The target is a YcfA-like protein from Sulfobacillus, possibly a single domain of it.

Target sequence: MTAREVLRKLKKLGFVIDHVSGSHYILIGPQHQRTVVPFHGSRDLRQGTLLAIIKQAQVSEEVFRQL

Starting antibody Fv, with heavy chain (HC) and light chain (LC) each numbered sequentially: VH: QVQLQESGPGLVKPSETLSLTCTVSGGFDPGLIISYGWIRQPPGKGLEWIGSILQYGSTSYNPSLKSRVTISVDTSKNQFSLKMNSMTAADTAVYYCARGEKRRPSGKEKPRLDYFQYWGQGTLVTVSS VL: QSALTQPPSVSGAPGQRVAISCTGSSANIGAGHSVHWYQQLPRTAPKLLIYGNSKRASGVPDRFSGSQSGTSASLVITGLQPEDEADYFCQSWDSSLNALVFGTGTKVTVL

In silico complex, binder last:
């Protein structure tokens, strides 16, 4: 799953980009949650990074992947 | 025209688990972000937030209660629920279910949805032996 | 020890102005978290009056207004009516507690 796909799914969940720090997109969500998406081109995010983003967004992996 | 109704037992014994369900009717719009919440009020006292769940299952809990609270949503039944274990006399209160909603934010809008437009009438839960 | 403190009661005659304070801290209102206000009539559920510091909920008369400054917020009722006799609660997010918090509540009495 690419960073672009992750950003799109976070937007569906009601997240907005708060700011960008270097190559990191800082997002905030409806439940005061915060997550960071590293954007290093069009390559897939590492699985550990992806799972950390999903956990910080406070949704299940199953729900997130289906968005 | 959104309506919420709590259902569940009015009496719970100490140390047992409270189980409440909120049935939601009316009000569907795919452009909304929806938060469902549980709030309680001891008789003659103030309001305490227990926790909230978004339509997608994302949960947020009051840390003072989190160890014994589970909130879930079943969108196929238009229901969300509260389970609270290890009940004590201090948990005697009116329990409200509630719903907040807003348009999905864009651009510079703040994303937070932390208020509730629609409330059930409340259900008294008494913890007594 | 409440994160948002309100006076226990305020009173006014019909037609008068009353103000209800909500005193917070740098962890809630002072951190830029919005304040919301609820009216609770006797033996009823709370009803949203004001959200986002100053926006009126649907159907709420314009004699209700909200404001925020620093670490505090205020709900003002002008032209006080007998039906305004109720409990009023402010509400915000507290970053230190990591929770939604309600104010201690204020009973408005119409004389």
């Amino acid at each position: 799953m690419t960073a672009r796909e992750v950003l799109r799914k976070l937007k569906k969940l009601g997240f907005v980009i708060d700011h960008v720090s270097g190559s990191h997109y800082i997002l905030i969500g409806p439940q005061h949650q915060r997550t960071v998406v590293p954007f290093h081109g069009s390559r897939d995010l590492r699985q550990g990074t992806l799972l950390a983003i999903i956990k910080q967004a406070q949704v299940s992996e199953e729900v997130f992947r289906q968005l | 025209q959104v309506q919420l109704q709590e259902s569940g037992p009015g009496l719970v014994k100490p140390s047992e688990t409270l189980s409440l369900t909120c049935t939601v009717s009316g009000g569907f719009d795919p452009g909304l972000i929806i938060s469902y919440g549980w709030i309680r009020q001891p008789p003659g006292k103030g309001l305490e937030w227990i926790g909230s769940i978004l339509q997608y299952g994302s949960t947020s809990y009051n840390p003072s209660l989190k160890s014994r609270v589970t909130i879930s949503v079943d969108t196929s039944k238009n229901q969300f629920s509260l389970k609270m274990n290890s009940m004590t006399a201090a948990d005697t209160a009116v329990y409200y279910c509630a719903r907040g909603e807003k348009r999905r934010p864009s651009g510079k809008e703040k994303p937070r949805l932390d208020y509730f437009q629609y409330w059930g009438q409340g259900t008294l839960v008494t913890v007594s032996s | 020890q409440s994160a948002l403190t309100q006076p226990p009661s305020v009173s006014g005659a019909p037609g008068q102005r009353v103000a209800i304070s909500c005193t917070g801290s740098s962890a809630n209102i002072g951190a830029g978290h919005s304040v919301h206000w609820y009216q609770q009539l006797p033996r009823t559920a709370p009803k949203l009056l004001i959200y986002g510091n100053s926006k009126r909920a649907s159907g709420v008369p314009d004699r209700f207004s909200g404001s925020q400054s620093g670490t505090s917020a205020s709900l003002v009722i002008t032209g006080l009516q007998p039906e305004d006799e109720a409990d009023y609660f402010c509400q915000s997010w507290d970053s230190s507690l990591n929770a939604l918090v309600f104010g201690t509540g204020t009973k408005v009495t119409v004389l």

Every structure and outcome here is a computed prediction, and none comes from an experiment.

We begin with HC K102T, in CDR-H3, which ranks far worse than the starting design, our incumbent. HC Lys102 makes no lasting contact with the target, yet with threonine the calculation cannot settle on a binding mode. The contacts don't explain this. Perhaps the lysine helps shape the long loop.

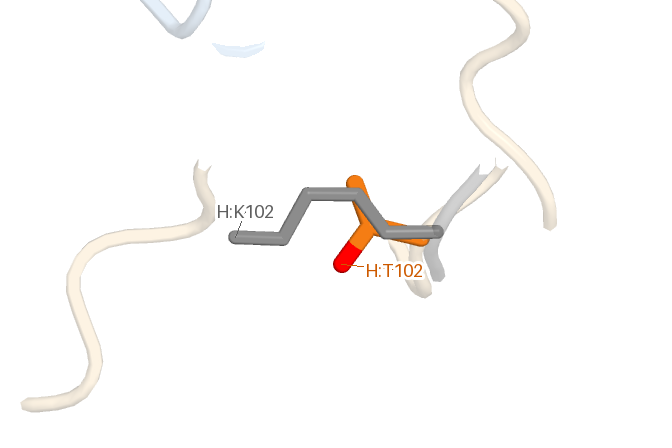
HC K102T, with no target residue near enough to draw; in the close-ups, old side chains are gray, new ones orange and target residues blue. Dashes in these pictures mark polar contacts in a single prediction; the text goes by what most predictions agree on, which may be fewer bonds.

Next comes HC R104G + P111G + L113Q, also in CDR-H3, and the calculation strongly disfavors it. In the incumbent, HC Arg104 hydrogen-bonds to the backbone of target Lys12, HC Pro111 rests on target Val16, Ile28 and Gly29, and HC Leu113 shares a backbone hydrogen bond with target Pro30. The mutant has no reliable placement. The glycines may loosen the loop, but we cannot apportion the blame.

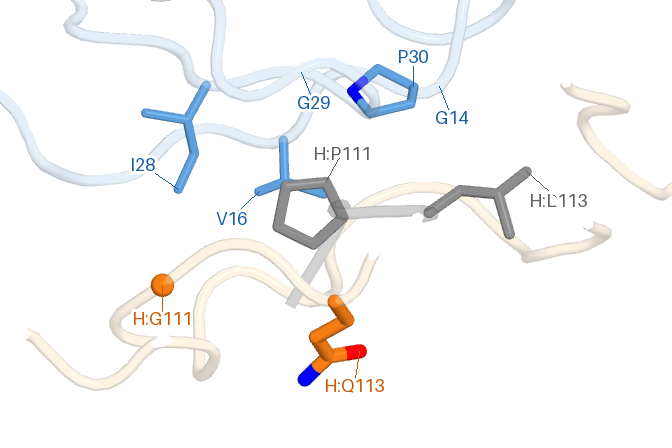
HC P111G + L113Q, overlaid on the incumbent's pose, with target Gly14, Val16, Ile28, Gly29 and Pro30.

HC I53V + S60Y + R104D scores far below the incumbent. In CDR-H2, HC Ile53 only grazes target Gln31, while HC Ser60 sits against it. Tyrosine adds considerable bulk there, and aspartate at HC 104 reverses the charge and shortens the reach toward the backbone of target Lys12. Either could matter, but no dependable complex emerges to show us.

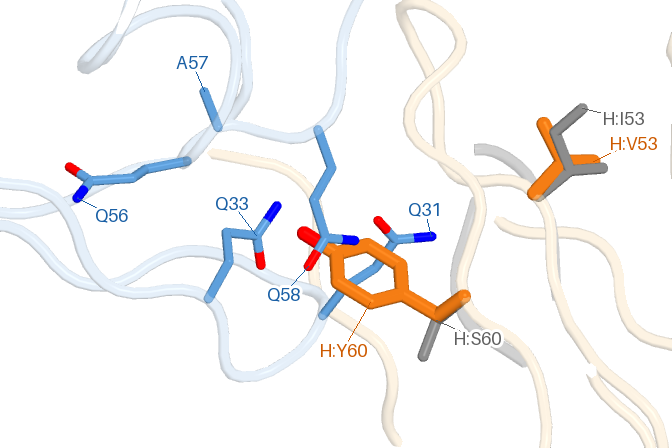
HC S60Y + I53V, overlaid on the incumbent's pose, with target Gln31, Gln33, Ala57 and Gln58.

With HC Y56W + G57E + E109D, predicted binding is much weaker. HC Tyr56, in CDR-H2, lies against target Leu13 and Leu67, a natural hydrophobic setting for a ring. HC Gly57 just brushes target Gln58, as HC Glu109 does target Val16. The mutant's position is uncertain, so we can only suspect that a larger ring or the loss of a flexible glycine disturbs CDR-H2.

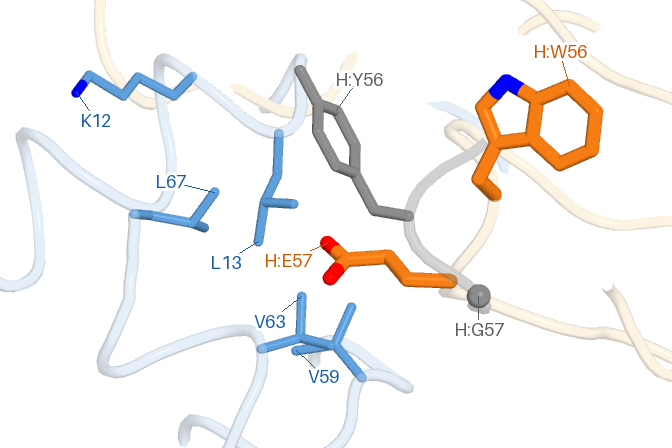
HC Y56W + G57E, overlaid on the incumbent's pose, with target Lys12, Leu13, Val59, Val63 and Leu67.

The mutant HC S58Q + R104Q + P111M ranks worse. HC Ser58, in CDR-H2, hydrogen-bonds to target Gln31 and to the backbone of target Ala57 and Gln58. Glutamine gives up those bonds and simply leans on target Gln58 and Val59. HC Gln104 bonds to the backbone of target Lys11 instead of Lys12, and HC Met111 trades the proline's contacts for target Gly14. HC Tyr56 gains target Val63. The lost serine bonds are a plausible cost, though this mutant doesn't isolate them.

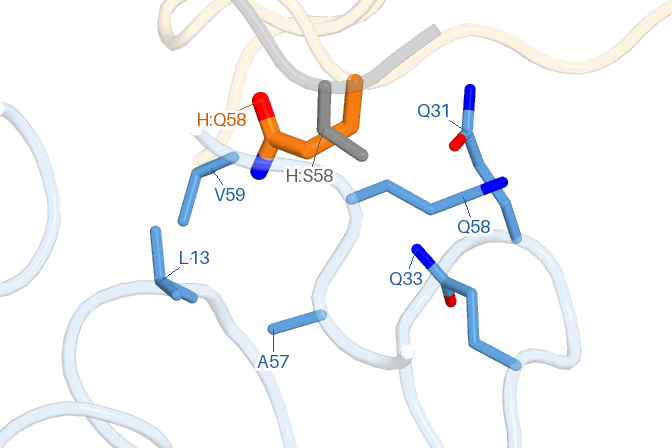
HC S58Q with target Leu13, Gln31, Gln33, Ala57, Gln58 and Val59.

Now take HC P111V alone, which is expected to hurt. The proline's packing on target Val16, Ile28 and Gly29 gives way to glancing contact with target Gly29 and Pro30. HC Lys110 gains a salt bridge to target Asp18, and HC Leu113 settles against target Pro30, but HC Leu54 leaves that proline. Apparently the gains do not cover the lost packing.

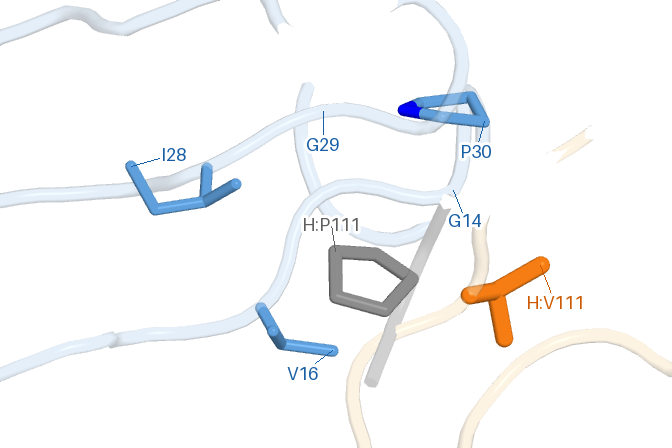
HC P111V with target Gly14, Val16, Ile28, Gly29 and Pro30.

For HC L113Y, the calculation predicts much weaker binding and finds no convincing arrangement. The incumbent's bond to target Pro30 runs from backbone to backbone, so tyrosine could in principle keep it. Its large, polar-tipped ring may keep the loop from sitting where that bond can form.

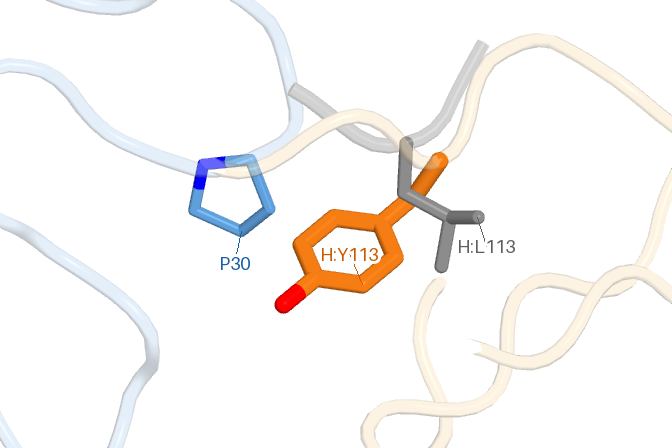
HC L113Y with target Pro30.

HC S60L + E109K + R112L ranks better and becomes the incumbent. HC Leu60 lies against target Gln31 as the serine did, offering more nonpolar surface. HC Lys109, despite the reversed charge, still only skims target Val16. HC Leu112 gives up the arginine's hydrogen bond to target His32 but stays against that residue, whose ring can suit an aliphatic neighbor. HC Tyr56 also gains a hydrogen bond to the backbone of target Leu13. The credit belongs to the set, and we carry all three mutations forward.

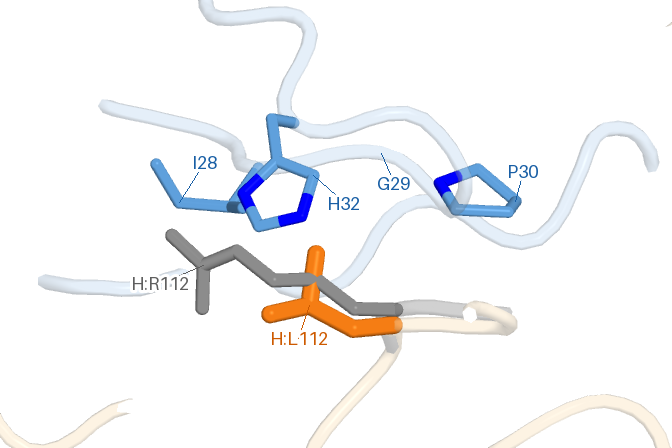
HC R112L with target Ile28, Gly29, Pro30 and His32.

On this background we revisit HC P111V, and the calculation favors it, giving us a new incumbent. Valine again trades the proline's packing for light touches, here on target Gly14, Val16, Gly29 and Pro30. Again HC Lys110 forms a salt bridge with target Asp18 and HC Leu113 meets target Pro30. This time HC Leu54 loses nothing, and HC Asp114 regains its original hydrogen bond to target His32, although HC Arg104 stops packing against target Lys12. The valine seems to work through its neighbors, which could be why the same mutation has opposite outcomes in two settings.

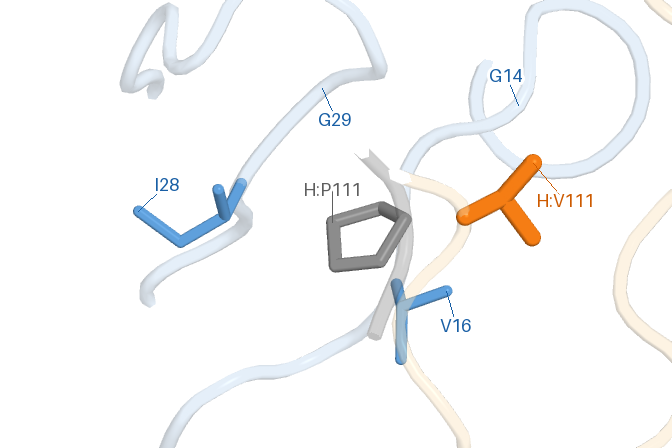
HC P111V with target Gly14, Val16, Ile28 and Gly29.

The combination HC I33D + S52H + S58H scores far below that incumbent, and its placement is unresolved. HC Ile33, in CDR-H1, covers target Gly14 and Pro30, a largely nonpolar spot where a charge would probably be costly to bury. HC Ser52 grazes target Gln31, and HC Ser58 now hydrogen-bonds to target Gln31 and Gln58. Histidines may crowd both sites, but the effects cannot be separated.

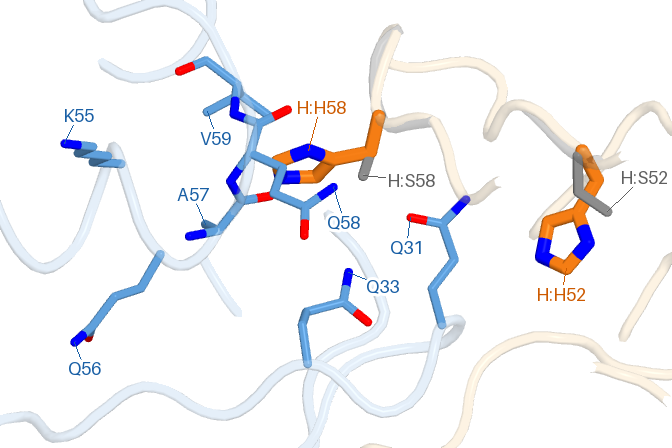
HC S58H + S52H, overlaid on the incumbent's pose, with target Gln31, Gln33, Ala57, Gln58 and Val59.

HC S58I + HC P105G + LC W93Y is strongly disfavored. HC Ile58 touches target Leu13, Gln58 and Val59 but makes none of the serine's hydrogen bonds. HC Tyr56 shifts to target Leu67, losing target Val59 and its bond to target Leu13. HC Pro105 had rested on target Lys11, Gly14 and Val16, and glycine keeps no regular contact. In CDR-L3, LC Tyr93 meets target His32 as the tryptophan did. The visible losses are thus in the HC loops.

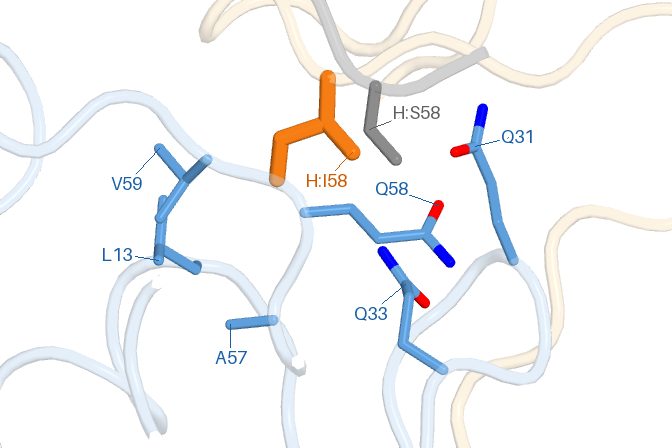
HC S58I with target Leu13, Gln31, Gln33, Ala57, Gln58 and Val59.

Turning to HC V111I + HC L112R + LC L100Y, we get a far worse ranking. Locally there are gains: HC Ile111 presses on target Pro30, and the restored HC Arg112 bonds to the backbone of target Gly29 while staying against target His32. LC Tyr100 reaches that histidine where leucine did not, and HC Lys110 packs against target Val16 and Asp18. In CDR-H2, however, HC Leu54 loses target Pro30, and HC Tyr56 makes the same shift we just saw. Added bulk on one side may unseat the other.

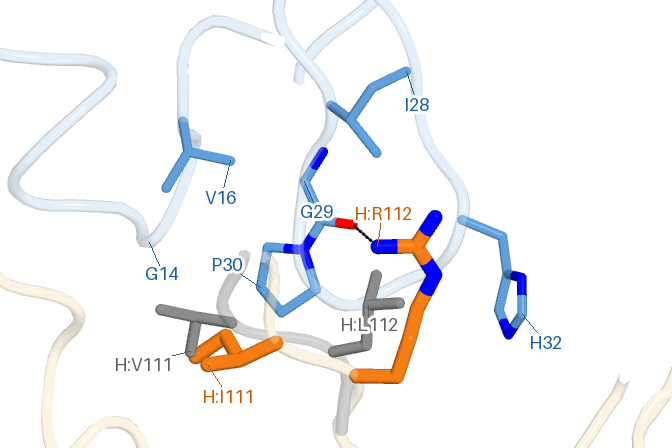
HC L112R + V111I with target Gly14, Val16, Ile28, Gly29, Pro30 and His32.

HC L113F is predicted to bind more weakly. Phenylalanine keeps both the backbone bond and the packing with target Pro30, and HC Leu112 joins in there, while HC Ile33 loses target Gly14. Such modest changes don't fully explain the result. Together with the earlier tyrosine, it suggests that leucine fits better than an aromatic ring.

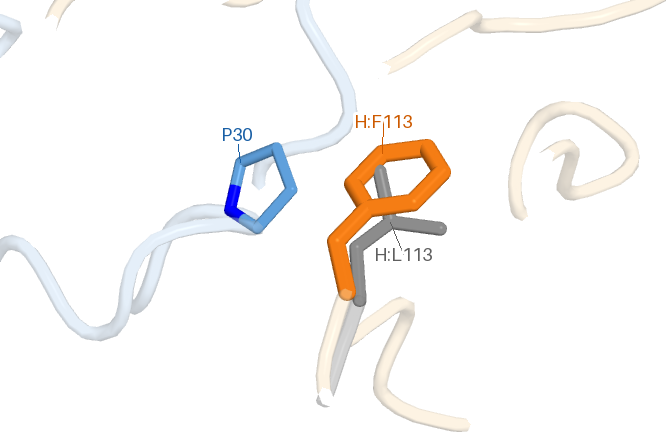
HC L113F with target Pro30.

We come to HC S58L + P105T + G107N, which is expected to hurt a great deal. Leucine removes the hydroxyl facing target Gln31 and Gln58, threonine replaces the rigid ring lying on target Lys11, Gly14 and Val16, and asparagine replaces a glycine that skims target Val16. No trustworthy complex results. Lost hydrogen bonds and a reshaped CDR-H3 are both possible causes.

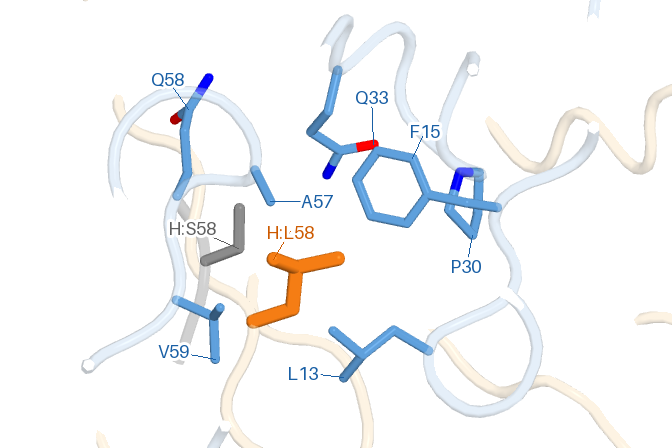
HC S58L with target Leu13, Phe15, Pro30, Gln33, Ala57, Gln58 and Val59.

The calculation puts HC P105E + HC L112N + LC W93H far below the incumbent. HC Glu105 only grazes target Lys11, making no salt bridge and abandoning the proline's other contacts. HC Asn112 and LC His93 both stay against target His32, but with less nonpolar surface to offer. Farther off, HC Tyr56 loses its bond to target Leu13, and HC Thr59 its backbone bond to target Gln58. Together, these polar replacements appear to loosen the wider interface.

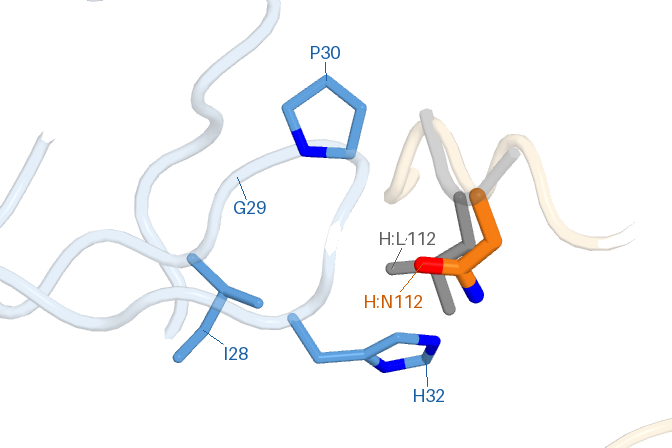
HC L112N with target Ile28, Gly29, Pro30 and His32.

On its own, HC S58I ranks far worse, so this mutation is enough for a large loss. Isoleucine again exchanges the serine's hydrogen bonds for packing on target Leu13, Gln58 and Val59. HC Ser35 and HC Ser52 pick up bonds to target Gln31, but HC Ile33 loses target Gly14, and HC Tyr56 moves to target Leu67, giving up target Val59 and its bond to target Leu13. I infer that the serine both satisfies polar partners and leaves room for the tyrosine.

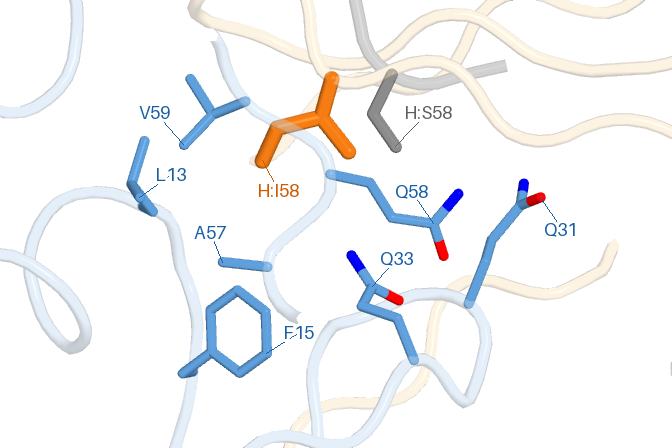
HC S58I with target Leu13, Phe15, Gln31, Gln33, Ala57, Gln58 and Val59.

HC S58W is likewise predicted to bind much more weakly, with no credible placement. A bulky indole is unlikely to reproduce the serine's close bonds to target Gln31 and Gln58. Every mutant with a larger residue here, polar or not, has ranked worse, which fits a need for something small that can hydrogen-bond.

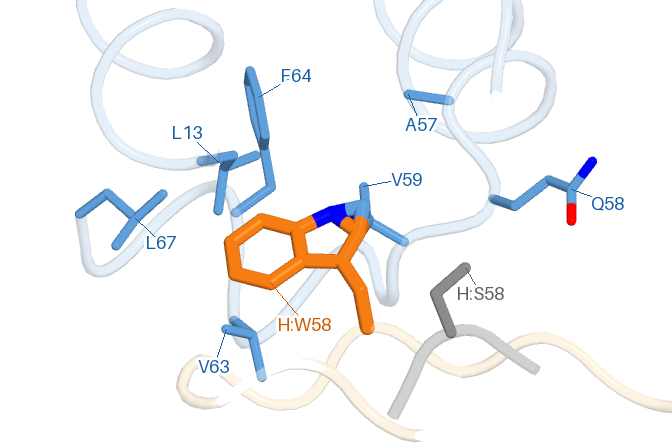
HC S58W with target Leu13, Ala57, Gln58, Val59, Val63, Phe64 and Leu67.

The best design overall is therefore HC S60L + E109K + P111V + R112L. It ranks far better than the start, with moderate confidence in its predicted interface.

Final sequence: VH: QVQLQESGPGLVKPSETLSLTCTVSGGFDPGLIISYGWIRQPPGKGLEWIGSILQYGSTLYNPSLKSRVTISVDTSKNQFSLKMNSMTAADTAVYYCARGEKRRPSGKKKVLLDYFQYWGQGTLVTVSS VL: QSALTQPPSVSGAPGQRVAISCTGSSANIGAGHSVHWYQQLPRTAPKLLIYGNSKRASGVPDRFSGSQSGTSASLVITGLQPEDEADYFCQSWDSSLNALVFGTGTKVTVL

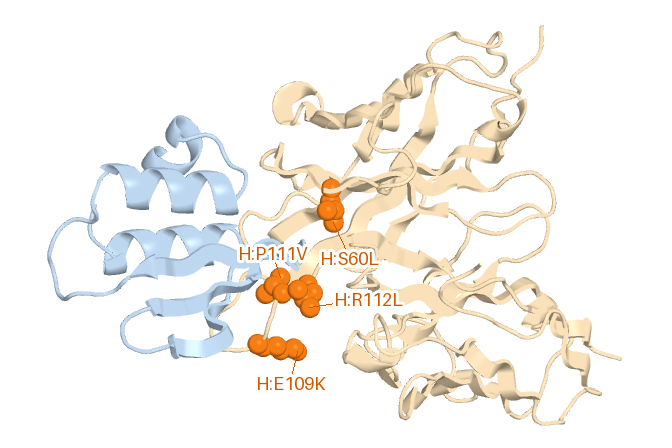
The whole final complex, with the target pale blue, the binder pale orange and side chains that differ from the start as orange spheres.

So what does this target want? Around target Gln31 and Gln58, the predictions favor small-scale polar recognition: the hydroxyl of HC Ser58 and the backbone of HC Thr59. Around target Pro30 they favor aliphatic side chains, namely HC Ile33, HC Leu54 and HC Leu113, the last with its backbone hydrogen bond. HC Tyr56 supplies a ring for target Leu13 and Val59 and bonds to the former's backbone. Target His32 is met by HC Leu112, LC Trp93 and a hydrogen bond from HC Asp114. HC Pro105 covers target Lys11, Gly14 and Val16, HC Arg104 reaches the backbone of target Lys12, and HC Lys110 pairs with target Asp18. Many of these preferences rest on modelled contacts and combined mutations.

The predictions favor HC Leu60, HC Lys109 and HC Leu112 as a set, and HC Val111 only in their company. They argue most clearly against bulk at HC 58, aromatic rings at HC 113 and threonine in place of HC Lys102. They also caution against adding contacts near one loop when the modelled price is hydrogen bonding and packing in another.